The target was the PglD N-terminal domain-containing protein from Thauera.

Target sequence: MRKIMLIGAGAGVSEEAVRAAFARIAPVEWVIIVRDGNPELPLILVAADVSHIGVYDVLVRADGLSLAGKRVRAHAVLR

Starting nanobody (VHH) sequence: QVQLQESGGGSVQAGGSLTLSCAASGYTGSRTIMGWFRQAPGKENEGVAAILISGGSPTYADSVKGRFTISRDNAKDTVYLRMNSLKPEDTAIYYCASIEILGGGYIAYEYWGQGTQVTVSS

Here is the predicted structure of the unmutated complex.
């Protein structure tokens, strides 16, 4: 299980939309949207099972995903 | 350095309840997510519940929805996992984990506690 950070989504992004879009890439355990600091610039954390295609392939597919009208950048959470 | 200390584990009969707690200290970031993960013998680690420390709606694994509740203490950097209607399948080591977001949102680190055993007998 890895945690993926998505940056640059539209302010109106919902957990349901994130789950729906990310589920096409990898199984999703949970989603949290962080709006602290600037609610116009939400930060998204996705806990996903990367065992099938590997974390690098998940990042490639998640990078540029459109969420609430904007394309996100994807990063793995460091351990 | 973020440090996490779990407590509240133990043995209980099926249908019973337990409440786990996790005290966090040493974080320097303004954005912290805390959650619970569990590992049963011979199985992979799985997510149970997570919450943003500053507030927000918690998230749950489907297998625990309606039975488990994650919450936080407004006055402390502590999260709780209230576990009701426990089943033998809930038997696992429960880990508190946190994600500290730094660098204005560009860097994130994950921290883990040492775990607490929960045993649910038939």
């Amino acid at each position: 299980m890895r945690k993926i950070m998505l940056i640059g989504a539209g302010a109106g992004v919902s957990e349901e939309a994130v789950r729906a879009a990310f589920a096409r890439i990898a199984p999703v355990e949970w989603v949290i949207i962080v709006r602290d600091g600037n609610p116009e610039l939400p930060l998204i954390l996705v806990a996903a099972d990367v065992s099938h295609i590997g974390v690098y392939d998940v990042l490639v597919r998640a990078d540029g995903l459109s969420l609430a009208g904007k394309r996100v950048r994807a990063h793995a959470v460091l351990r | 350095q973020v440090q996490l200390q779990e407590s509240g584990g133990g043995s209980v009969q099926a249908g019973g309840s337990l409440t786990l707690s996790c005290a966090a200290s040493g974080y320097t970031g303004s954005r912290t997510i805390m959650g619970w993960f569990r590992q049963a013998p011979g199985k992979e680690n799985e997510g149970v519940a997570a919450i943003l420390i500053s507030g927000g709606s918690p998230t749950y694994a489907d297998s625990v929805k309606g039975r488990f509740t994650i919450s936080r203490d407004n006055a402390k950097d502590t999260v709780y996992l209230r576990m009701n209607s426990l089943k033998p399948e809930d038997t696992a080591i429960y880990y508190c984990a946190s994600i500290e977001i730094l660098g204005g949102g560009y860097i994130a680190y994950e921290y883990w506690g040492q775990g607490t055993q929960v045993t649910v007998s038939s």

Every structure and every effect on binding described here was computed rather than measured.

## Mutant 1: I99→L/I107→M

The first mutant carried I99→L/I107→M in the binder's CDR3 (numbered sequentially along the chain) and ranked worse than the start. Both edits kept the side chains hydrophobic while removing their β-branching. Neither nanobody could be placed reliably on the target, so no contacts explained the difference. The start remained the working design.

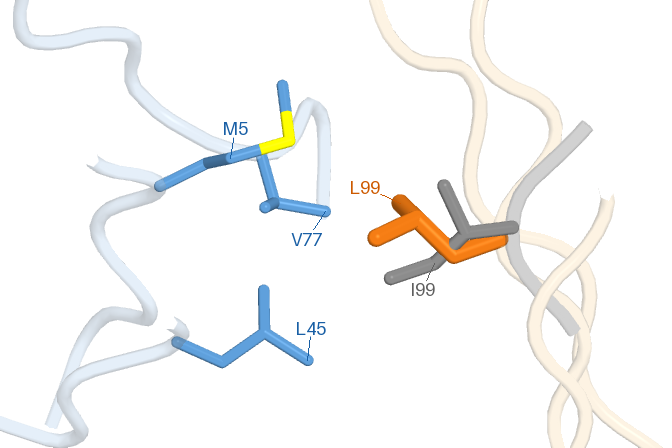
I99→L near target M5, L45 and V77, with the old binder laid onto the new pose, the old side chain gray, the new one orange and target residues blue. Throughout, dashed lines are the polar contacts of just the one model drawn; the description keeps to bonds found in a majority of the models.

## Mutant 2: Y106→L

With Y106→L in CDR3, predicted binding was improved. The complex now had a credible pose, in which leucine lightly brushed target M5, I7 and H75. A smaller, nonpolar side chain may have fitted this largely hydrophobic surface more easily than tyrosine, though such faint contact was a thin explanation. The mutant became the working design.

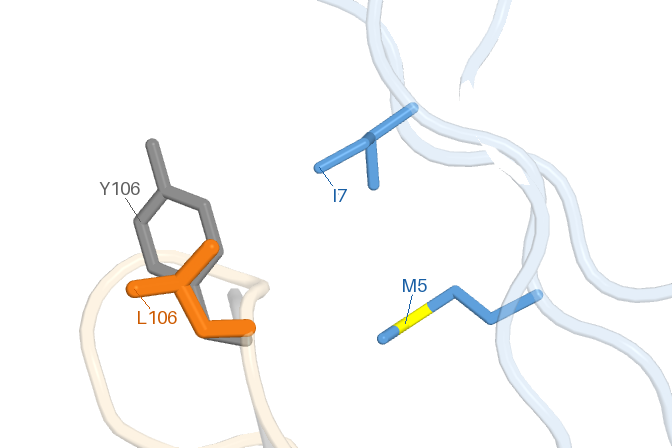
Y106→L beside target M5 and I7.

## Mutant 3: R31→A/S54→L

The pair R31→A/S54→L, in CDR1 and CDR2, was computed to be strongly unfavorable. Binder R31 had lain against target D36 and L43, while binder S54 had hydrogen-bonded to the same aspartate. The mutant had no dependable pose. Stripping polar partners from the acidic target loop was a plausible cause, but the two edits could not be judged separately.

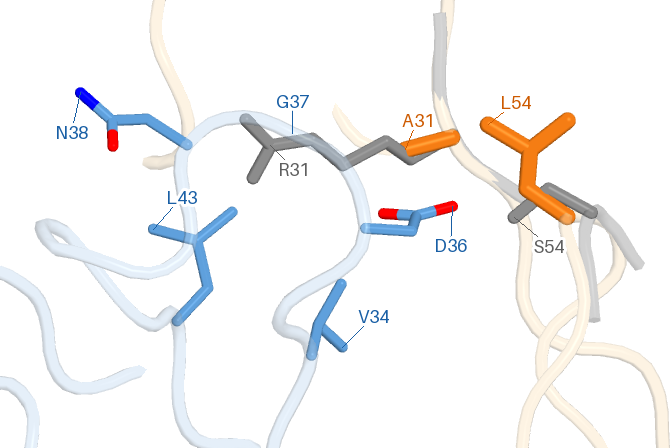
R31→A/S54→L laid onto the earlier design's pose, with target V34, D36, G37, N38 and L43.

## Mutant 4: A108→W

The CDR3 edit A108→W gave a much poorer predicted binder. Alanine had nestled against target M5 and V77, its backbone hydrogen-bonded to that of target L78. With tryptophan, the binding arrangement became uncertain. In this background, the bulky indole may have been incompatible with so close an approach of the main chains.

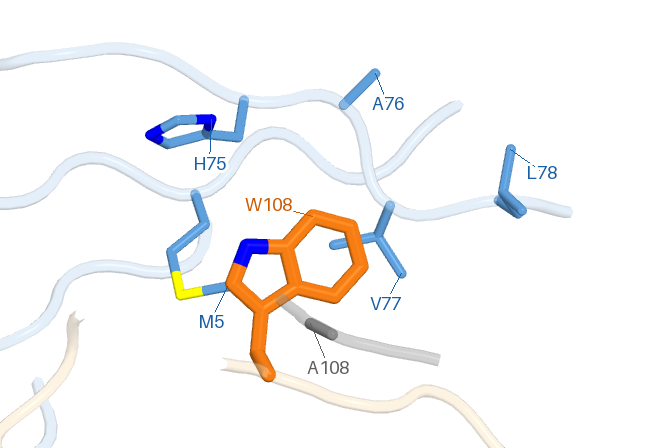
A108→W among target M5, H75, A76, V77 and L78.

## Mutant 5: Y109→K

Predicted binding was sharply reduced by Y109→K, one position further along CDR3. The tyrosine had rested on target L78, and the lysine mutant could not be positioned with confidence. A flexible, charged side chain was probably a poor substitute for a broad ring against leucine.

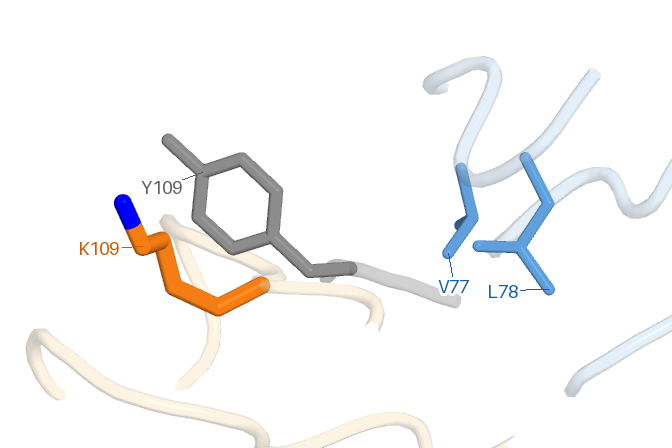
Y109→K next to target V77 and L78.

## Mutant 6: L52→S

In CDR2, L52→S ranked far worse than the working design. Leucine had made contact with target V34 and D36, whereas serine left the complex without a well-defined pose. Although serine could in principle hydrogen-bond to an aspartate, the result suggested that nonpolar bulk against the valine mattered more here.

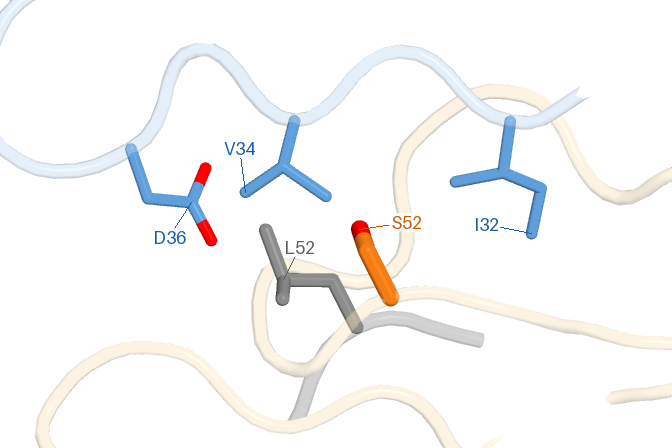
L52→S with target I32, V34 and D36.

## Mutant 7: A50→T

A50→T, also in CDR2, was computed to be highly unfavorable. Alanine had only grazed target I32, and no reliable pose was found with threonine. That slight contact did not explain so large a loss, though the site may have had little tolerance for a branched side chain or a hydroxyl group.

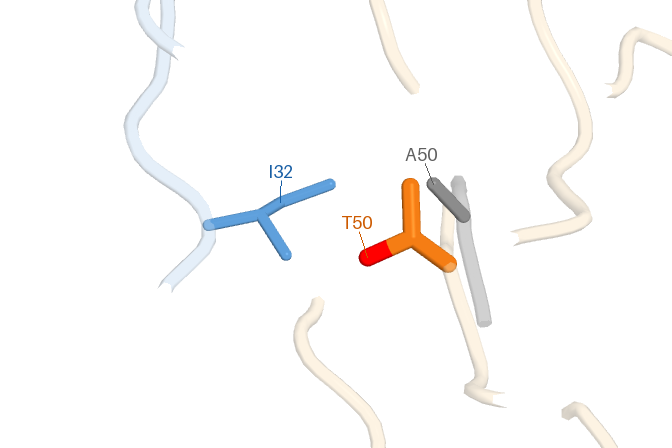
A50→T beside target I32.

## Mutant 8: G105→S

The mutant bearing G105→S in CDR3 was a poorer predicted binder. Glycine had skimmed target M5, I7 and L43, and with serine the placement became doubtful. Serine may have put a polar group against this hydrophobic patch, or restricted a loop conformation that glycine allowed. The working design still differed from the start only by Y106→L.

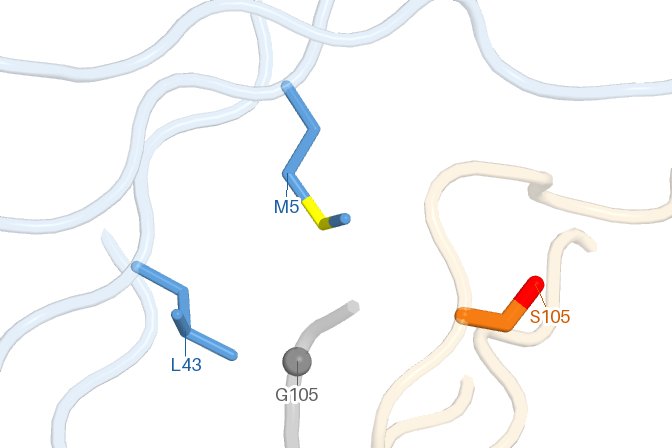
G105→S laid onto the earlier design's pose, near target M5 and L43.

## Mutant 9: T59→K/A108→W

Combining a CDR2 edit with the earlier tryptophan, T59→K/A108→W ranked better and became the working design. Lysine kept threonine's contacts with target W30 and I32, and added a salt bridge to target E15 and a hydrogen bond to the backbone of target V31. Its hydrocarbon stem and charged tip suited a nonpolar surface bordered by an acid. Tryptophan covered target M5, I7, H75 and V77, although alanine's backbone bond to target L78 was gone.

The pose shifted as well. Binder R31 gained a hydrogen bond to the backbone of target L41, binder I33 met target V34, and framework F37 met target L78. Binder Y109 left target L78, and binder E110 lost its packing and salt bridge with target K3. Since A108→W alone had been strongly unfavorable, the lysine made the difference, perhaps by supporting a pose with room for the indole.

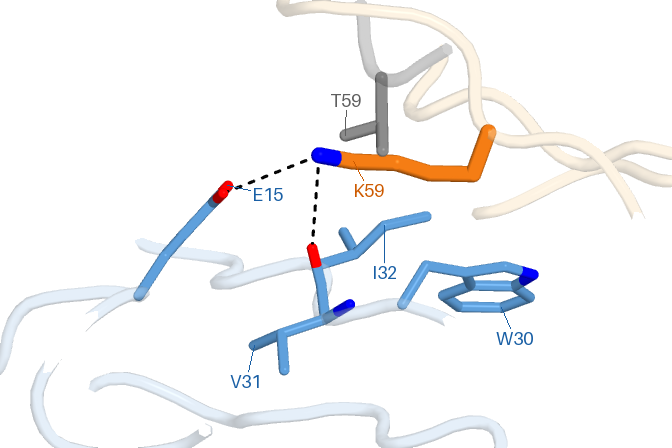
T59→K with target E15, W30, V31 and I32.

## Mutant 10: A97→I/E110→W

Predicted binding was greatly reduced by A97→I/E110→W, at the two ends of CDR3. Binder A97 had just reached target L78, while binder E110 had lain along target V77 and L78 and hydrogen-bonded to the latter's backbone. No trustworthy pose remained. The larger side chains may have crowded the target's C-terminal tail, and either could have been responsible.

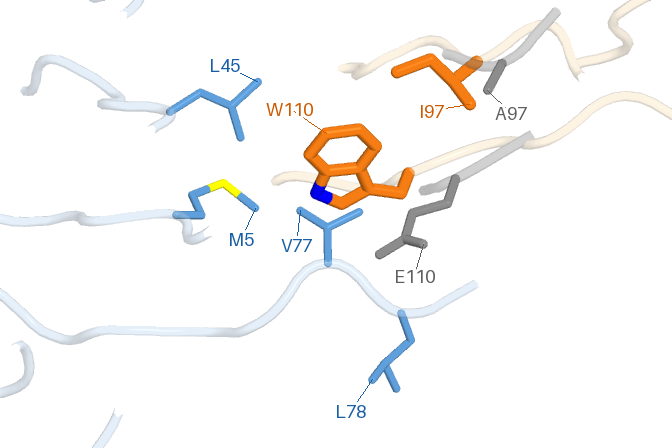
A97→I/E110→W near target M5, L45, V77 and L78.

## Mutant 11: K59→T/E100→Q/L106→Y

The triple mutant K59→T/E100→Q/L106→Y, which restored two starting residues, ranked far worse. Its position on the target was unresolved. Neither E100 nor L106 of the working design had held a steady target contact, so losing the lysine's bonds to target E15 and V31 was the most visible explanation. The returning tyrosine, already outranked by leucine once, could also have contributed.

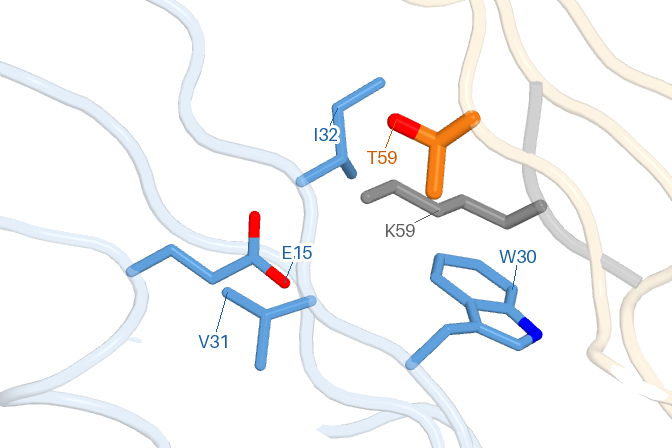
K59→T beside target E15, W30, V31 and I32.

## Mutant 12: R31→F/S54→H/A97→V

With one edit in each CDR, R31→F/S54→H/A97→V was a far poorer predicted binder and lacked a convincing pose. Arginine had hydrogen-bonded to the target backbone at V34, D36 and L41, which a phenyl ring could not do. Histidine may also have disturbed serine's bond to target D36, while valine replaced an alanine in marginal contact with target L78. The individual costs were not separable.

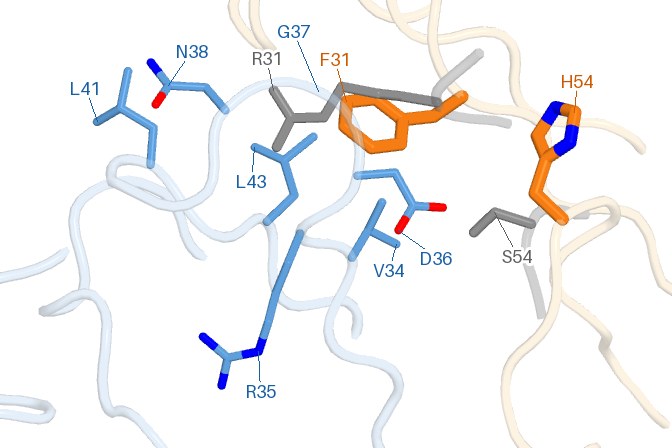
R31→F/S54→H with target V34 through N38, L41 and L43.

## Mutant 13: E100→Q/I101→M/L106→F

Predicted binding was greatly improved by E100→Q/I101→M/L106→F, and all three CDR3 edits entered the working design. The local changes were modest. Glutamine, like glutamate before it, made no persistent target contact. Methionine lay against target M5 and L43 as isoleucine had, and phenylalanine brushed target I7, where leucine had no longer held a contact.

Elsewhere, binder R31 gained a hydrogen bond from its own backbone to target D36 and another to the backbone of target N38, and binder S54 settled against target D36. Binder I99 lost contact with target M5, as did binder W108 with target I7. The flexible methionine, the added ring or the removal of a negative charge may have helped seat the binder against the target loop, but no edit could be credited alone.

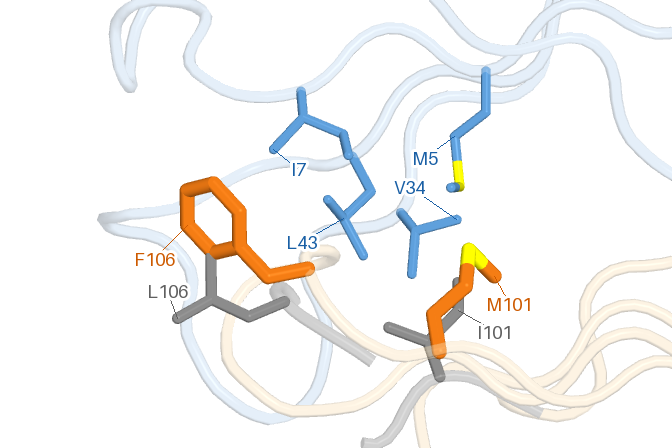
I101→M/L106→F with target M5, I7, V34 and L43.

## Mutant 14: R31→W/L52→A

R31→W/L52→A was computed to be very unfavorable. Tryptophan leaned on target D36 and G37 but reproduced none of arginine's hydrogen bonds. Alanine scarcely reached target I32 and V34, against which leucine had packed. Contacts shifted in CDR3 too: binder G104 gained a backbone hydrogen bond to target N38, while binder M101 lost target M5. Both edits plausibly hurt, one by removing polar bonds and the other by thinning hydrophobic contact.

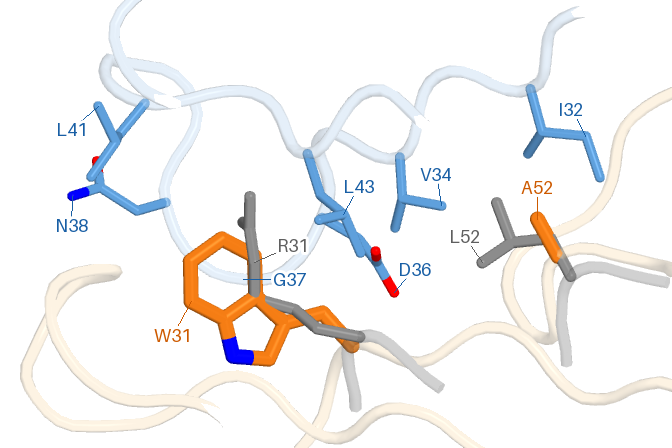
R31→W/L52→A near target I32, V34, D36, G37, N38, L41 and L43.

## Mutant 15: S98→L/W108→Q

Within CDR3, S98→L/W108→Q ranked much worse. Leucine lost serine's slight contact with target L78. Glutamine only grazed target M5 and V77, where tryptophan had covered both along with H75. Binder I33 also withdrew from target V34 and L45, and binder F37 from target L78. A smaller, polar residue at 108 probably suited the hydrophobic patch poorly, although the leucine's share was unknown.

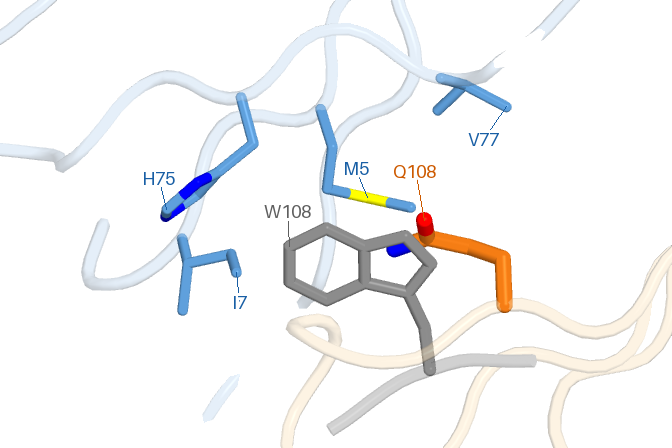
W108→Q facing target M5, I7, H75 and V77.

## Mutant 16: W108→F

The single edit W108→F markedly reduced predicted binding. Phenylalanine retained target V77 but lost M5 and H75. Binder I99 picked up target M5 and L45, yet over in CDR1, R31 lost hydrogen bonds to target V34 and N38 and its own backbone bond to D36. An aromatic ring was evidently not enough. The full indole seemed necessary to span the patch, and perhaps to keep the rest of the interface aligned.

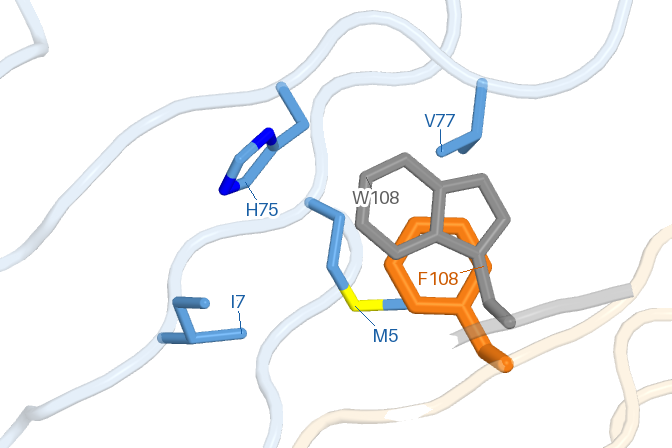
W108→F with target M5, I7, H75 and V77.

## Mutant 17: R31→H/W108→H

The double histidine mutant, R31→H/W108→H, was a much poorer predicted binder. At 31, histidine touched target D36 and G37 and hydrogen-bonded to the G37 backbone, in place of arginine's wider network. At 108, it kept target M5 and V77 but lost H75. Each histidine appeared too short to replace its predecessor fully, though neither was tested alone.

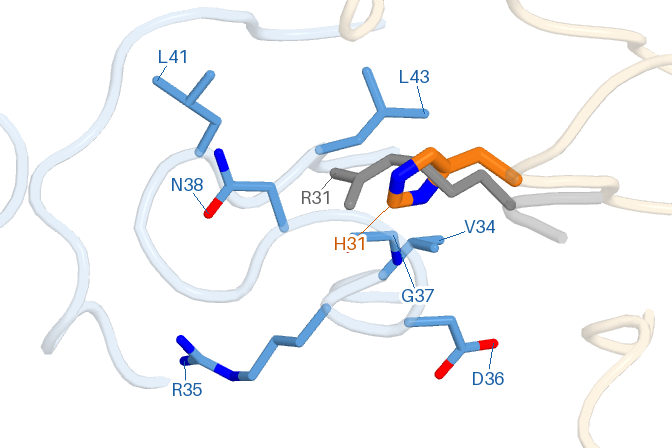
R31→H beside target V34 through N38, L41 and L43.

## Mutant 18: S30→H/R31→F/E110→I

Together, S30→H/R31→F/E110→I were computed to be strongly unfavorable, and no secure pose emerged. Binder S30 had been only at the fringe of target D36 and G37. Likelier causes were the loss of arginine's hydrogen-bond donors, as in earlier replacements at 31, or a poor fit of branched isoleucine where glutamate had lain along target V77 and L78.

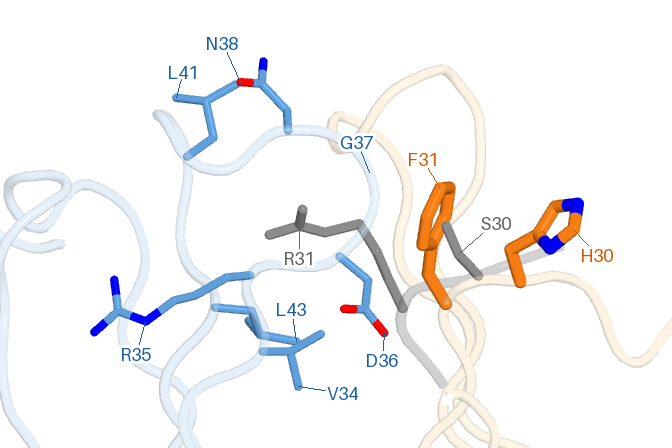
S30→H/R31→F with target V34 through N38, L41 and L43.

## Mutant 19: K59→S/E110→S

K59→S/E110→S ranked far below the working design and could not be placed reliably. Serine lacked both the charge and the reach with which lysine had engaged target E15, and offered less surface than glutamate to target V77 and L78. The pair probably weakened separate parts of the modelled interface, in unknown proportions.

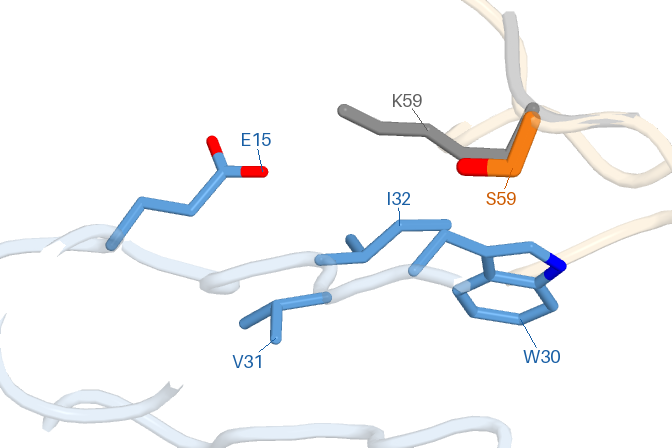
K59→S laid onto the earlier design's pose, with target E15, W30, V31 and I32.

## The best design and its lessons

Mutant 13 was the best design overall. It carried T59→K/E100→Q/I101→M/Y106→F/A108→W relative to the start, ranked far better than it, and had a confidently predicted interface.

Final sequence: QVQLQESGGGSVQAGGSLTLSCAASGYTGSRTIMGWFRQAPGKENEGVAAILISGGSPKYADSVKGRFTISRDNAKDTVYLRMNSLKPEDTAIYYCASIQMLGGGFIWYEYWGQGTQVTVSS

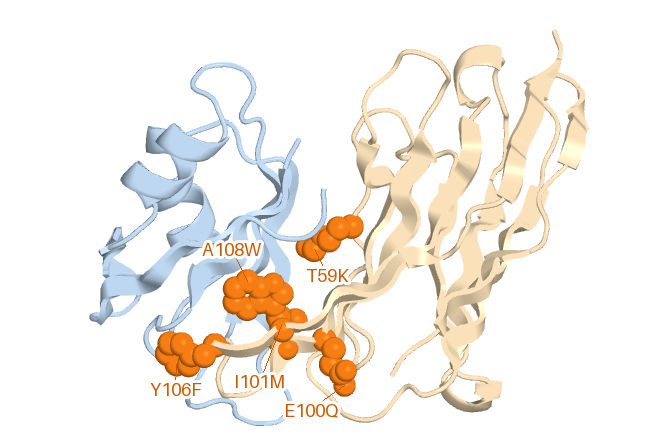
The final complex, with the target pale blue, the binder pale orange and side chains that differ from the start as orange spheres.

The predictions favored a binder that covered the target's hydrophobic strands and anchored itself with long, basic side chains. Binder R31 hydrogen-bonded to the backbone in and around the target's D36 loop, with the small, polar binder S54 engaging the same aspartate. Binder K59 lay across target W30 and I32 and paired with E15.

For nonpolar contact, they favored binder L52 against target I32 and V34 and, with K59 present, a full tryptophan at 108 over target M5, H75 and V77. Binder I33 and M101 extended this surface, although M101 was favored only as a set with Q100 and F106. Binder I99 and E110, with framework F37, N45 and W112, held the target's tail from V77 to R79.

The predictions disfavored every mutant that replaced binder R31, K59 or E110, always in company with other edits, as well as those that shrank L52 or W108. In the earlier pose, they also argued against lysine at 109 and against enlarging A50 or G105, where even a lightly contacting residue was not free to change.